# Side-chain recognition between a nanobody and a DUF4440 protein

Target, a DUF4440 domain-containing protein from the Rhodococcus erythropolis group: MTHARTPADLHRLFGGALERRDLEALISLFDDEAVLDMGGELVSGQDNLRDALSAYLALDLTMEISTRSVHESGGIALLAAEWKSAPRTNPSLISEGVSVEVARRQPDGRWLFLVDVPSFGAN

Starting nanobody: QVQLVESGGGLVQAGGSLRLSCAASGYTGSIPEIGWYRQAPGKERELVAGIYLKVNLGYYADSVKGRFTISRDNAKNTVYLQMNSLKPEDTAVYYCAATKEYYGDPDYWGQGTQVTVSS

The target site combined helical residues (Ala55, Tyr56, Leu59), strand residues (including Met38, Glu41, Trp83 and Ser95) and loop residues (including Gly39, Leu93 and Ile94). The nanobody approached mainly through its CDR2 loop, supported by CDR3 and the framework.

All structures were computer models, and effects on binding were predicted from them, not measured. Numbering is sequential along each chain, and residues belong to the nanobody unless assigned to the target.

## Trial 1: L57F

L57F was predicted to be severely damaging. In CDR2, Leu57 had packed against target Trp83 and Ser95. The phenylalanine kept the serine contact but exchanged the tryptophan for target Tyr56, Leu59 and Leu61, while Tyr103 left target Pro87. The rigid ring probably fitted this hydrophobic patch less well, despite touching more of it.

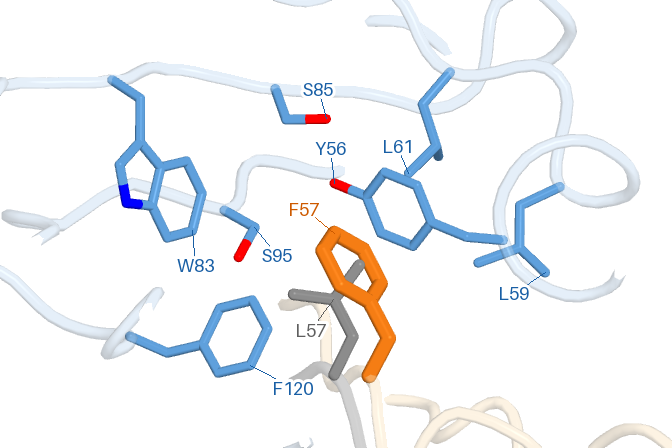
L57F near target Tyr56, Leu59 and Trp83, with the old side chain gray, the new one orange and target residues blue. Only one of the repeated predictions is pictured each time, with dashes for its possible hydrogen bonds; the text follows the consensus of the predictions, so the two can differ.

## Trial 2: G58E, Y59N and Y102Q

Together, G58E, Y59N and Y102Q were expected to reduce affinity. Glu58 preserved the backbone hydrogen bond to target Ser95, and Asn59 still met target Leu93, but Gln102 in CDR3 lost target Leu59. Polar amides may have been poor replacements for aromatic rings beside these leucines.

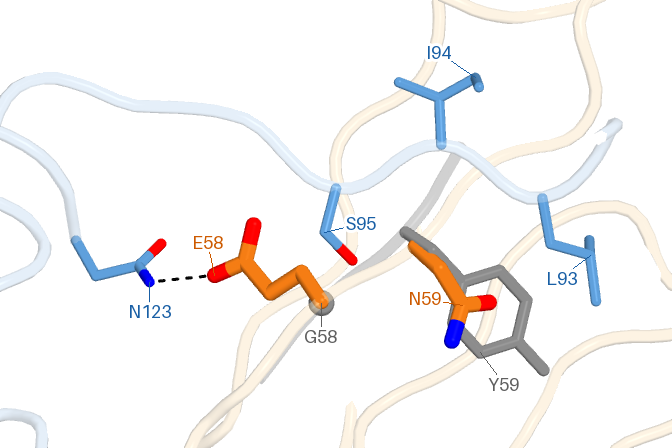
Y59N and G58E beside target Leu93, Ile94 and Ser95.

## Trial 3: K54I

A large loss of affinity was predicted for K54I. Lys54 had rested on target Ala55, whereas the shorter, branched isoleucine only grazed that residue and target Met38. Neighbouring Val55 shifted from target Ala55 to target Leu59. These modest changes did not readily explain so large a penalty.

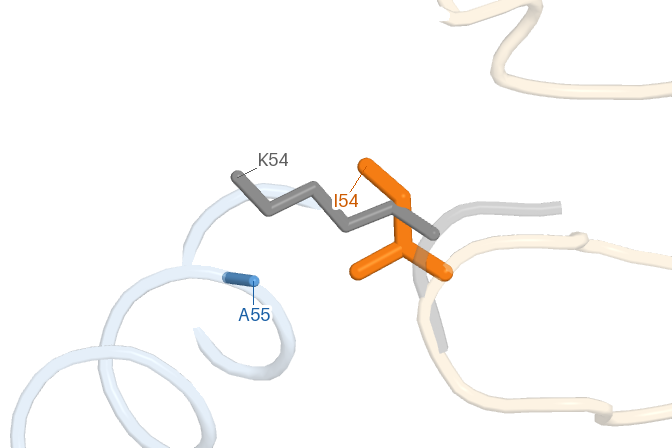
K54I beside target Ala55.

## Trial 4: S30D, E33L and T99N

The combination of S30D, E33L and T99N was predicted to be tolerated, without gain. None of these CDR1 and CDR3 positions held a steady contact before or after. Elsewhere, Leu57 and Tyr103 lost packing while Leu47, Tyr52 and Tyr59 gained some, perhaps in compensation. The starting sequence remained the best design so far.

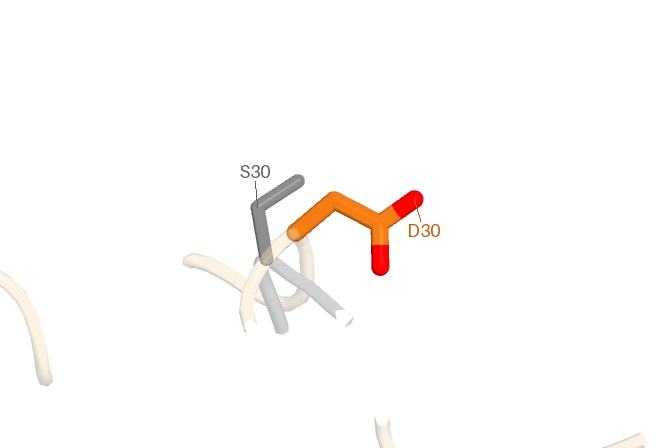
S30D, with no target residue close enough to draw.

## Trial 5: V55Y, N56L and L57S

Introducing V55Y, N56L and L57S was expected to reduce affinity sharply, and no reliable binding arrangement emerged. Val55 had packed against target Met38, Ala55 and Tyr56, and Asn56 had hydrogen-bonded to the backbone of target Gly39. Leucine cannot form that side-chain bond, and serine offers little of Leu57's hydrophobic surface, but the individual effects were unresolved.

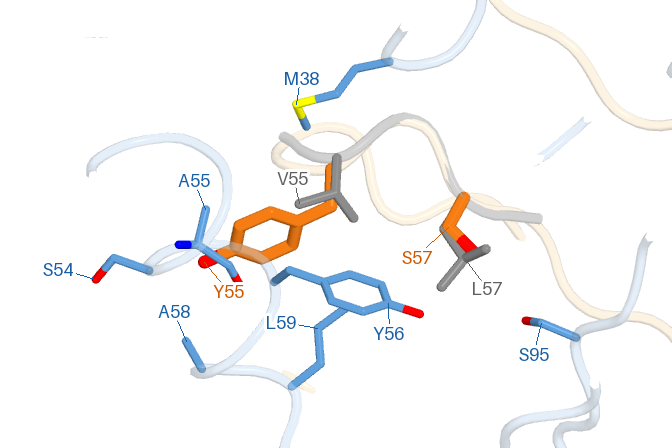
V55Y and L57S laid onto the earlier design's pose, near target Met38, Tyr56 and Ser95.

## Trial 6: V55F

V55F was predicted to leave affinity essentially unchanged and was not retained. Phenylalanine kept the valine's partners and added target Leu59, while Asn56 lost its hydrogen bond to target Gly39. The position evidently had room for a ring but drew no net benefit from it.

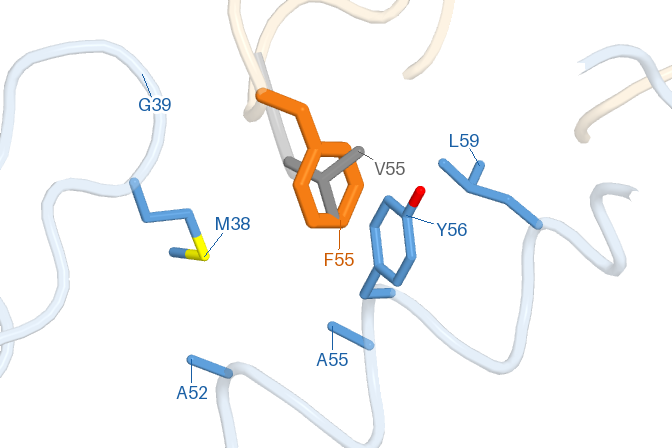
V55F among target Met38, Ala55, Tyr56 and Leu59.

## Trial 7: T99S

T99S was predicted to be advantageous and gave the new best design so far. Neither threonine nor serine at this CDR3 position made steady contact with the target; the only addition was packing of Asn56 against target Gly39. Removing a methyl group may have acted through loop shape, but the contacts did not explain the gain.

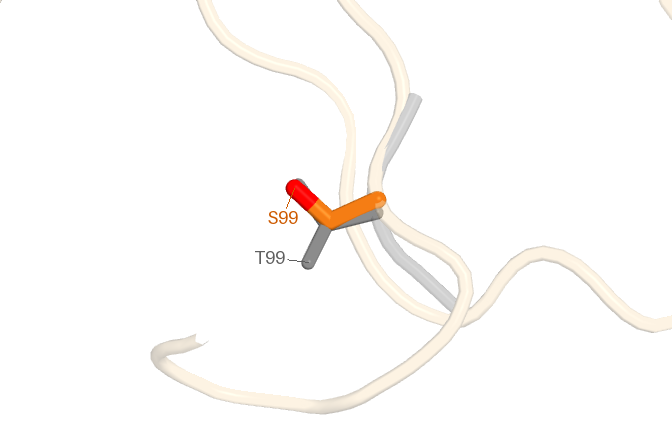
T99S, with no target residue close enough to draw.

## Trial 8: L57V, G58L and Y59H

L57V, G58L and Y59H were jointly predicted to be highly damaging, and the nanobody could not be placed with confidence. This CDR2 segment had lain along target Leu93 and Ser95. Shortening Leu57, crowding the glycine position or shrinking the tyrosine ring could each have disturbed that fit.

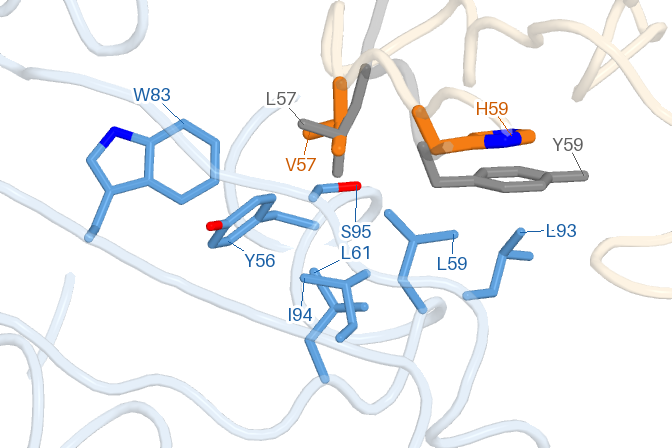
L57V and Y59H near target Trp83, Leu93 and Ser95.

## Trial 9: G58S, Y59P and Y102F

Affinity was expected to fall steeply with G58S, Y59P and Y102F. Pro59 and Phe102 retained their leucine partners on the target, but Ser58 lost the backbone hydrogen bond to target Ser95. Asn56 and Tyr103 also lost hydrogen bonds. Proline restricts backbone geometry and may have distorted the segment, although its effect was not isolated.

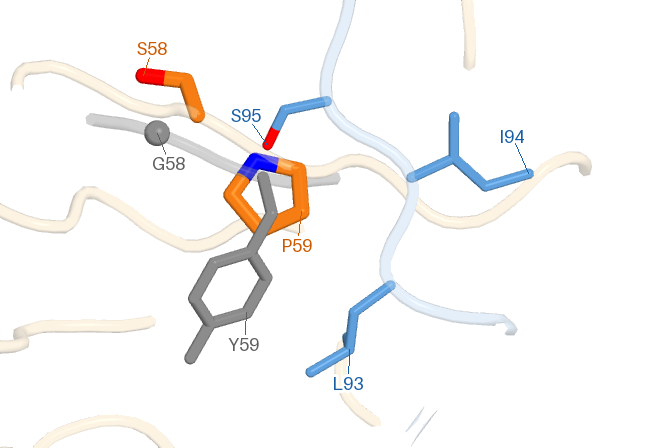
Y59P and G58S beside target Leu93, Ile94 and Ser95.

## Trial 10: G29K, K54I and N56G

G29K, K54I and N56G were expected to enhance affinity, and all were carried forward. Lys29 in CDR1 made no steady contact, Ile54 only brushed the target, and Gly56 gave up the asparagine's hydrogen bond. However, framework Arg72 now hydrogen-bonded to the backbone of target Met38 and Gly39 and packed against target Glu41.

Removing the asparagine side chain plausibly admitted the arginine, whose guanidinium group suits backbone carbonyls and acidic neighbours. K54I had been predicted to be damaging alone, so its effect apparently depended on context or was outweighed.

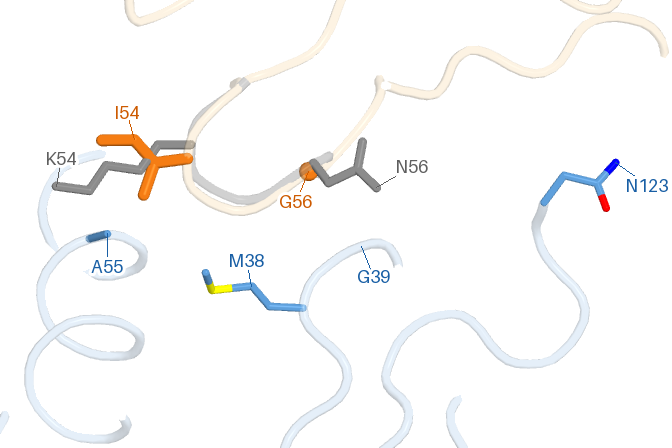
K54I and N56G near target Met38, Gly39 and Ala55.

## Trial 11: K29G, I54A and G56N

The set K29G, I54A and G56N was predicted to be damaging. Ala54 remained marginal and Gly29 made no steady contact. Asn56 hydrogen-bonded to the backbone of target Met38, while Arg72 lost its contacts, suggesting that asparagine and arginine competed for the same stretch of target.

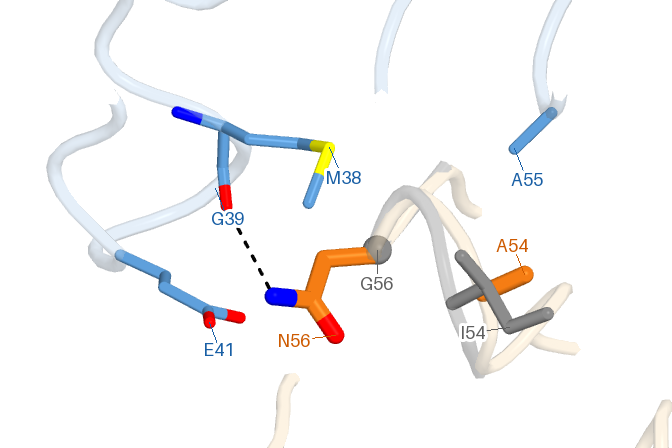
G56N and I54A near target Met38, Gly39, Glu41 and Ala55.

## Trial 12: Y52F, V55M and G56N

With Y52F, V55M and G56N, predicted affinity dropped greatly and no dependable pose was found. Tyr52 in CDR2 had packed against target Leu59. The variant removed its hydroxyl, replaced compact Val55 with a flexible chain and restored the asparagine, so no single cause could be assigned.

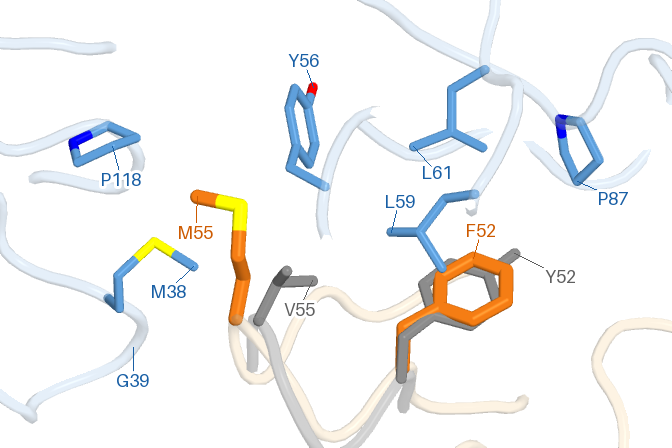
V55M and Y52F near target Met38, Tyr56 and Leu59.

## Trial 13: Y52V, V55W and Y103L

Combining Y52V, V55W and Y103L was predicted to be strongly damaging. Val52 still touched target Leu59. Trp55 reached target Leu36 and hydrogen-bonded to the backbone of target Ala52, but left target Ala55. Leu103 kept target Pro87 while losing target Asn90 and the hydrogen bond to the backbone of target Leu59. The tryptophan's new contacts apparently could not offset its bulk or the missing tyrosines.

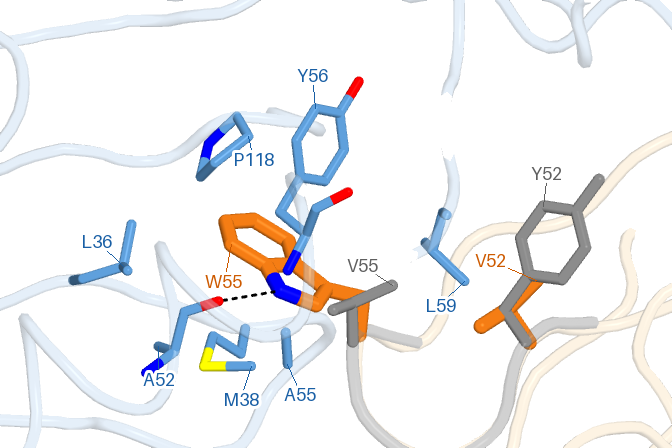
V55W and Y52V near target Leu36, Met38, Ala52 and Leu59.

## Trial 14: P32L

P32L was predicted to be tolerated, with no advantage, and was not kept. Neither residue at this CDR1 position engaged the target steadily, and contacts elsewhere were unchanged.

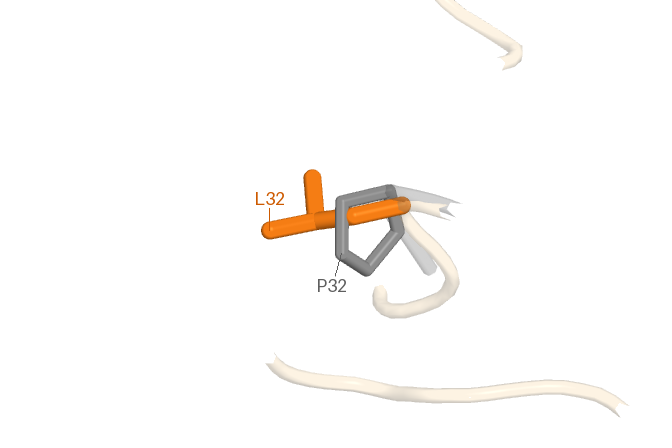
P32L, with no target residue close enough to draw.

## Trial 15: V55I, G56D and L57M

A major reduction in affinity was expected from V55I, G56D and L57M. Ile55 exchanged target Ala55 for target Leu59, and Met57 added target Tyr56 and Leu61 to the leucine's partners. Asp56 packed against target Gly39, and Arg72 again lost its contacts. A carboxylate here may have obstructed or diverted the arginine.

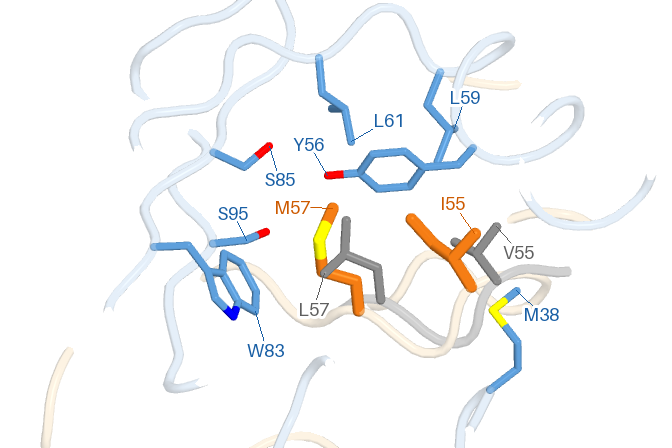
V55I and L57M near target Met38, Tyr56, Leu61 and Trp83.

## Trial 16: E33M, I54V and G104S

E33M, I54V and G104S proved advantageous in the prediction and formed the new best design so far. Unlike the glutamate, Met33 lightly touched target Leu93; Val54 stayed peripheral, and Ser104 in CDR3 made no steady contact. Tyr59 gained packing against target Ile94, and Tyr60 recovered the backbone hydrogen bond to that residue seen in the starting design. Exchanging a charge for a nonpolar chain may have helped this edge settle, though the substitutions were not tested separately.

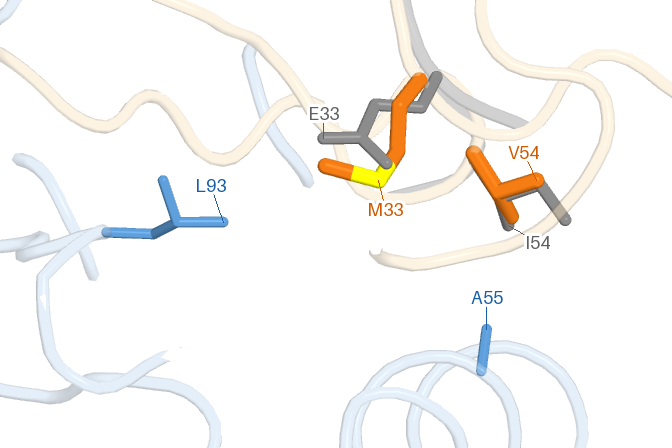
I54V and E33M with target Ala55 and Leu93.

## Trial 17: K29S, M33E and G56N

K29S, M33E and G56N were expected to reduce affinity substantially. Ser29 made no steady contact, Glu33 lost touch with target Leu93, and both Tyr59 and Tyr60 disengaged from target Ile94. Asn56 regained its hydrogen bond to target Gly39, but Arg72 lost its bond to target Met38. Both earlier gains thus appeared to be undermined.

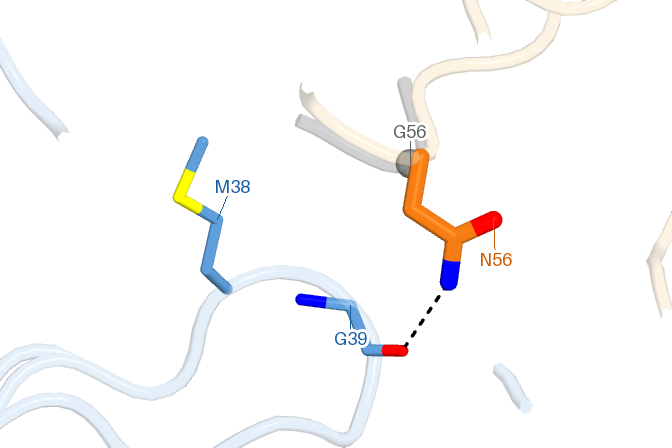
G56N beside target Met38 and Gly39.

## Trial 18: Y52E, G56A and L57F

The prediction for Y52E, G56A and L57F was one of severe damage. Glu52 placed a charge against hydrophobic target Leu59, while Ala56 made only glancing contacts and spared those of Arg72. Phe57 again abandoned target Trp83, and Tyr59 lost target Ile94. New contacts between Asn74 and target Glu41 evidently did not compensate.

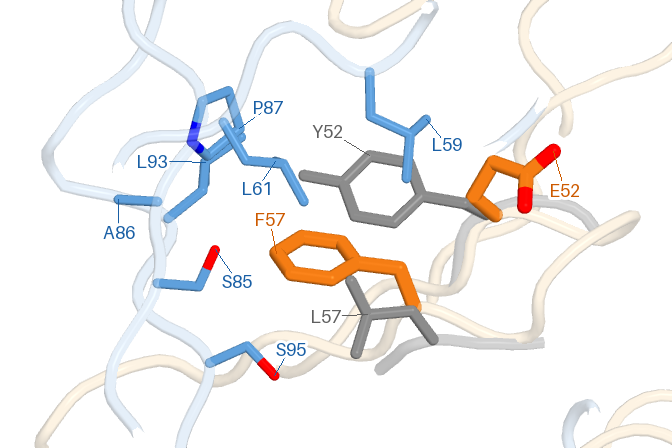
L57F and Y52E near target Leu59, Leu61, Pro87 and Ser95.

## The resulting design

The best design overall came from trial 16: QVQLVESGGGLVQAGGSLRLSCAASGYTKSIPMIGWYRQAPGKERELVAGIYLVVGLGYYADSVKGRFTISRDNAKNTVYLQMNSLKPEDTAVYYCAASKEYYSDPDYWGQGTQVTVSS

It carried G29K, E33M, K54V, N56G, T99S and G104S. Its interface was modelled with confidence, and it was expected to bind far better than the starting nanobody.

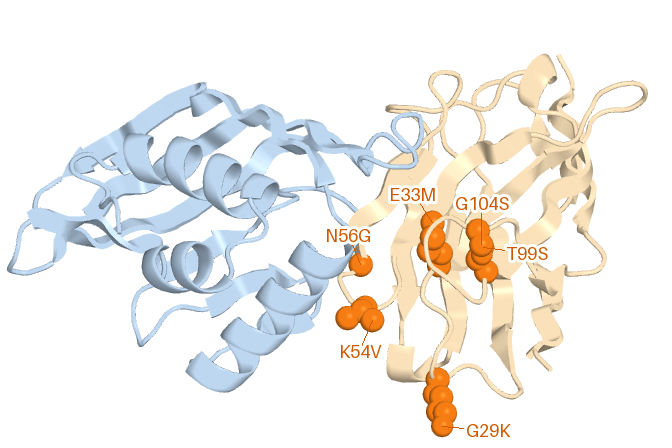
The final complex, with the target pale blue, the nanobody pale orange and side chains that differ from the start as orange spheres.

## What the target wants from a binder

The predictions favored a hydrophobic centre: Val55 against target Met38, Ala55 and Tyr56, with phenylalanine tolerated, and Leu57 against target Trp83 and Ser95. Around it, they favored keeping Tyr52, Tyr102 and Tyr103 at target Leu59, and Tyr59 at target Leu93 and Ile94.

Polar contacts secured the edges. Gly58 and Tyr60 formed backbone hydrogen bonds with target Ser95 and Ile94, while Lys65 and Arg72 formed salt bridges with target Glu96 and Glu41. Glycine at position 56 appeared to leave Arg72 room to reach the target backbone. Ser99 was favored on its own, and Met33 as part of a combination.

The predictions argued against replacing Leu57, especially with phenylalanine, and against asparagine or aspartate at position 56 once Arg72 was engaged. Variants that altered Gly58 or the contacting tyrosines also fared poorly, although these always carried several substitutions. Touching more target residues was not in itself a sign of better predicted binding.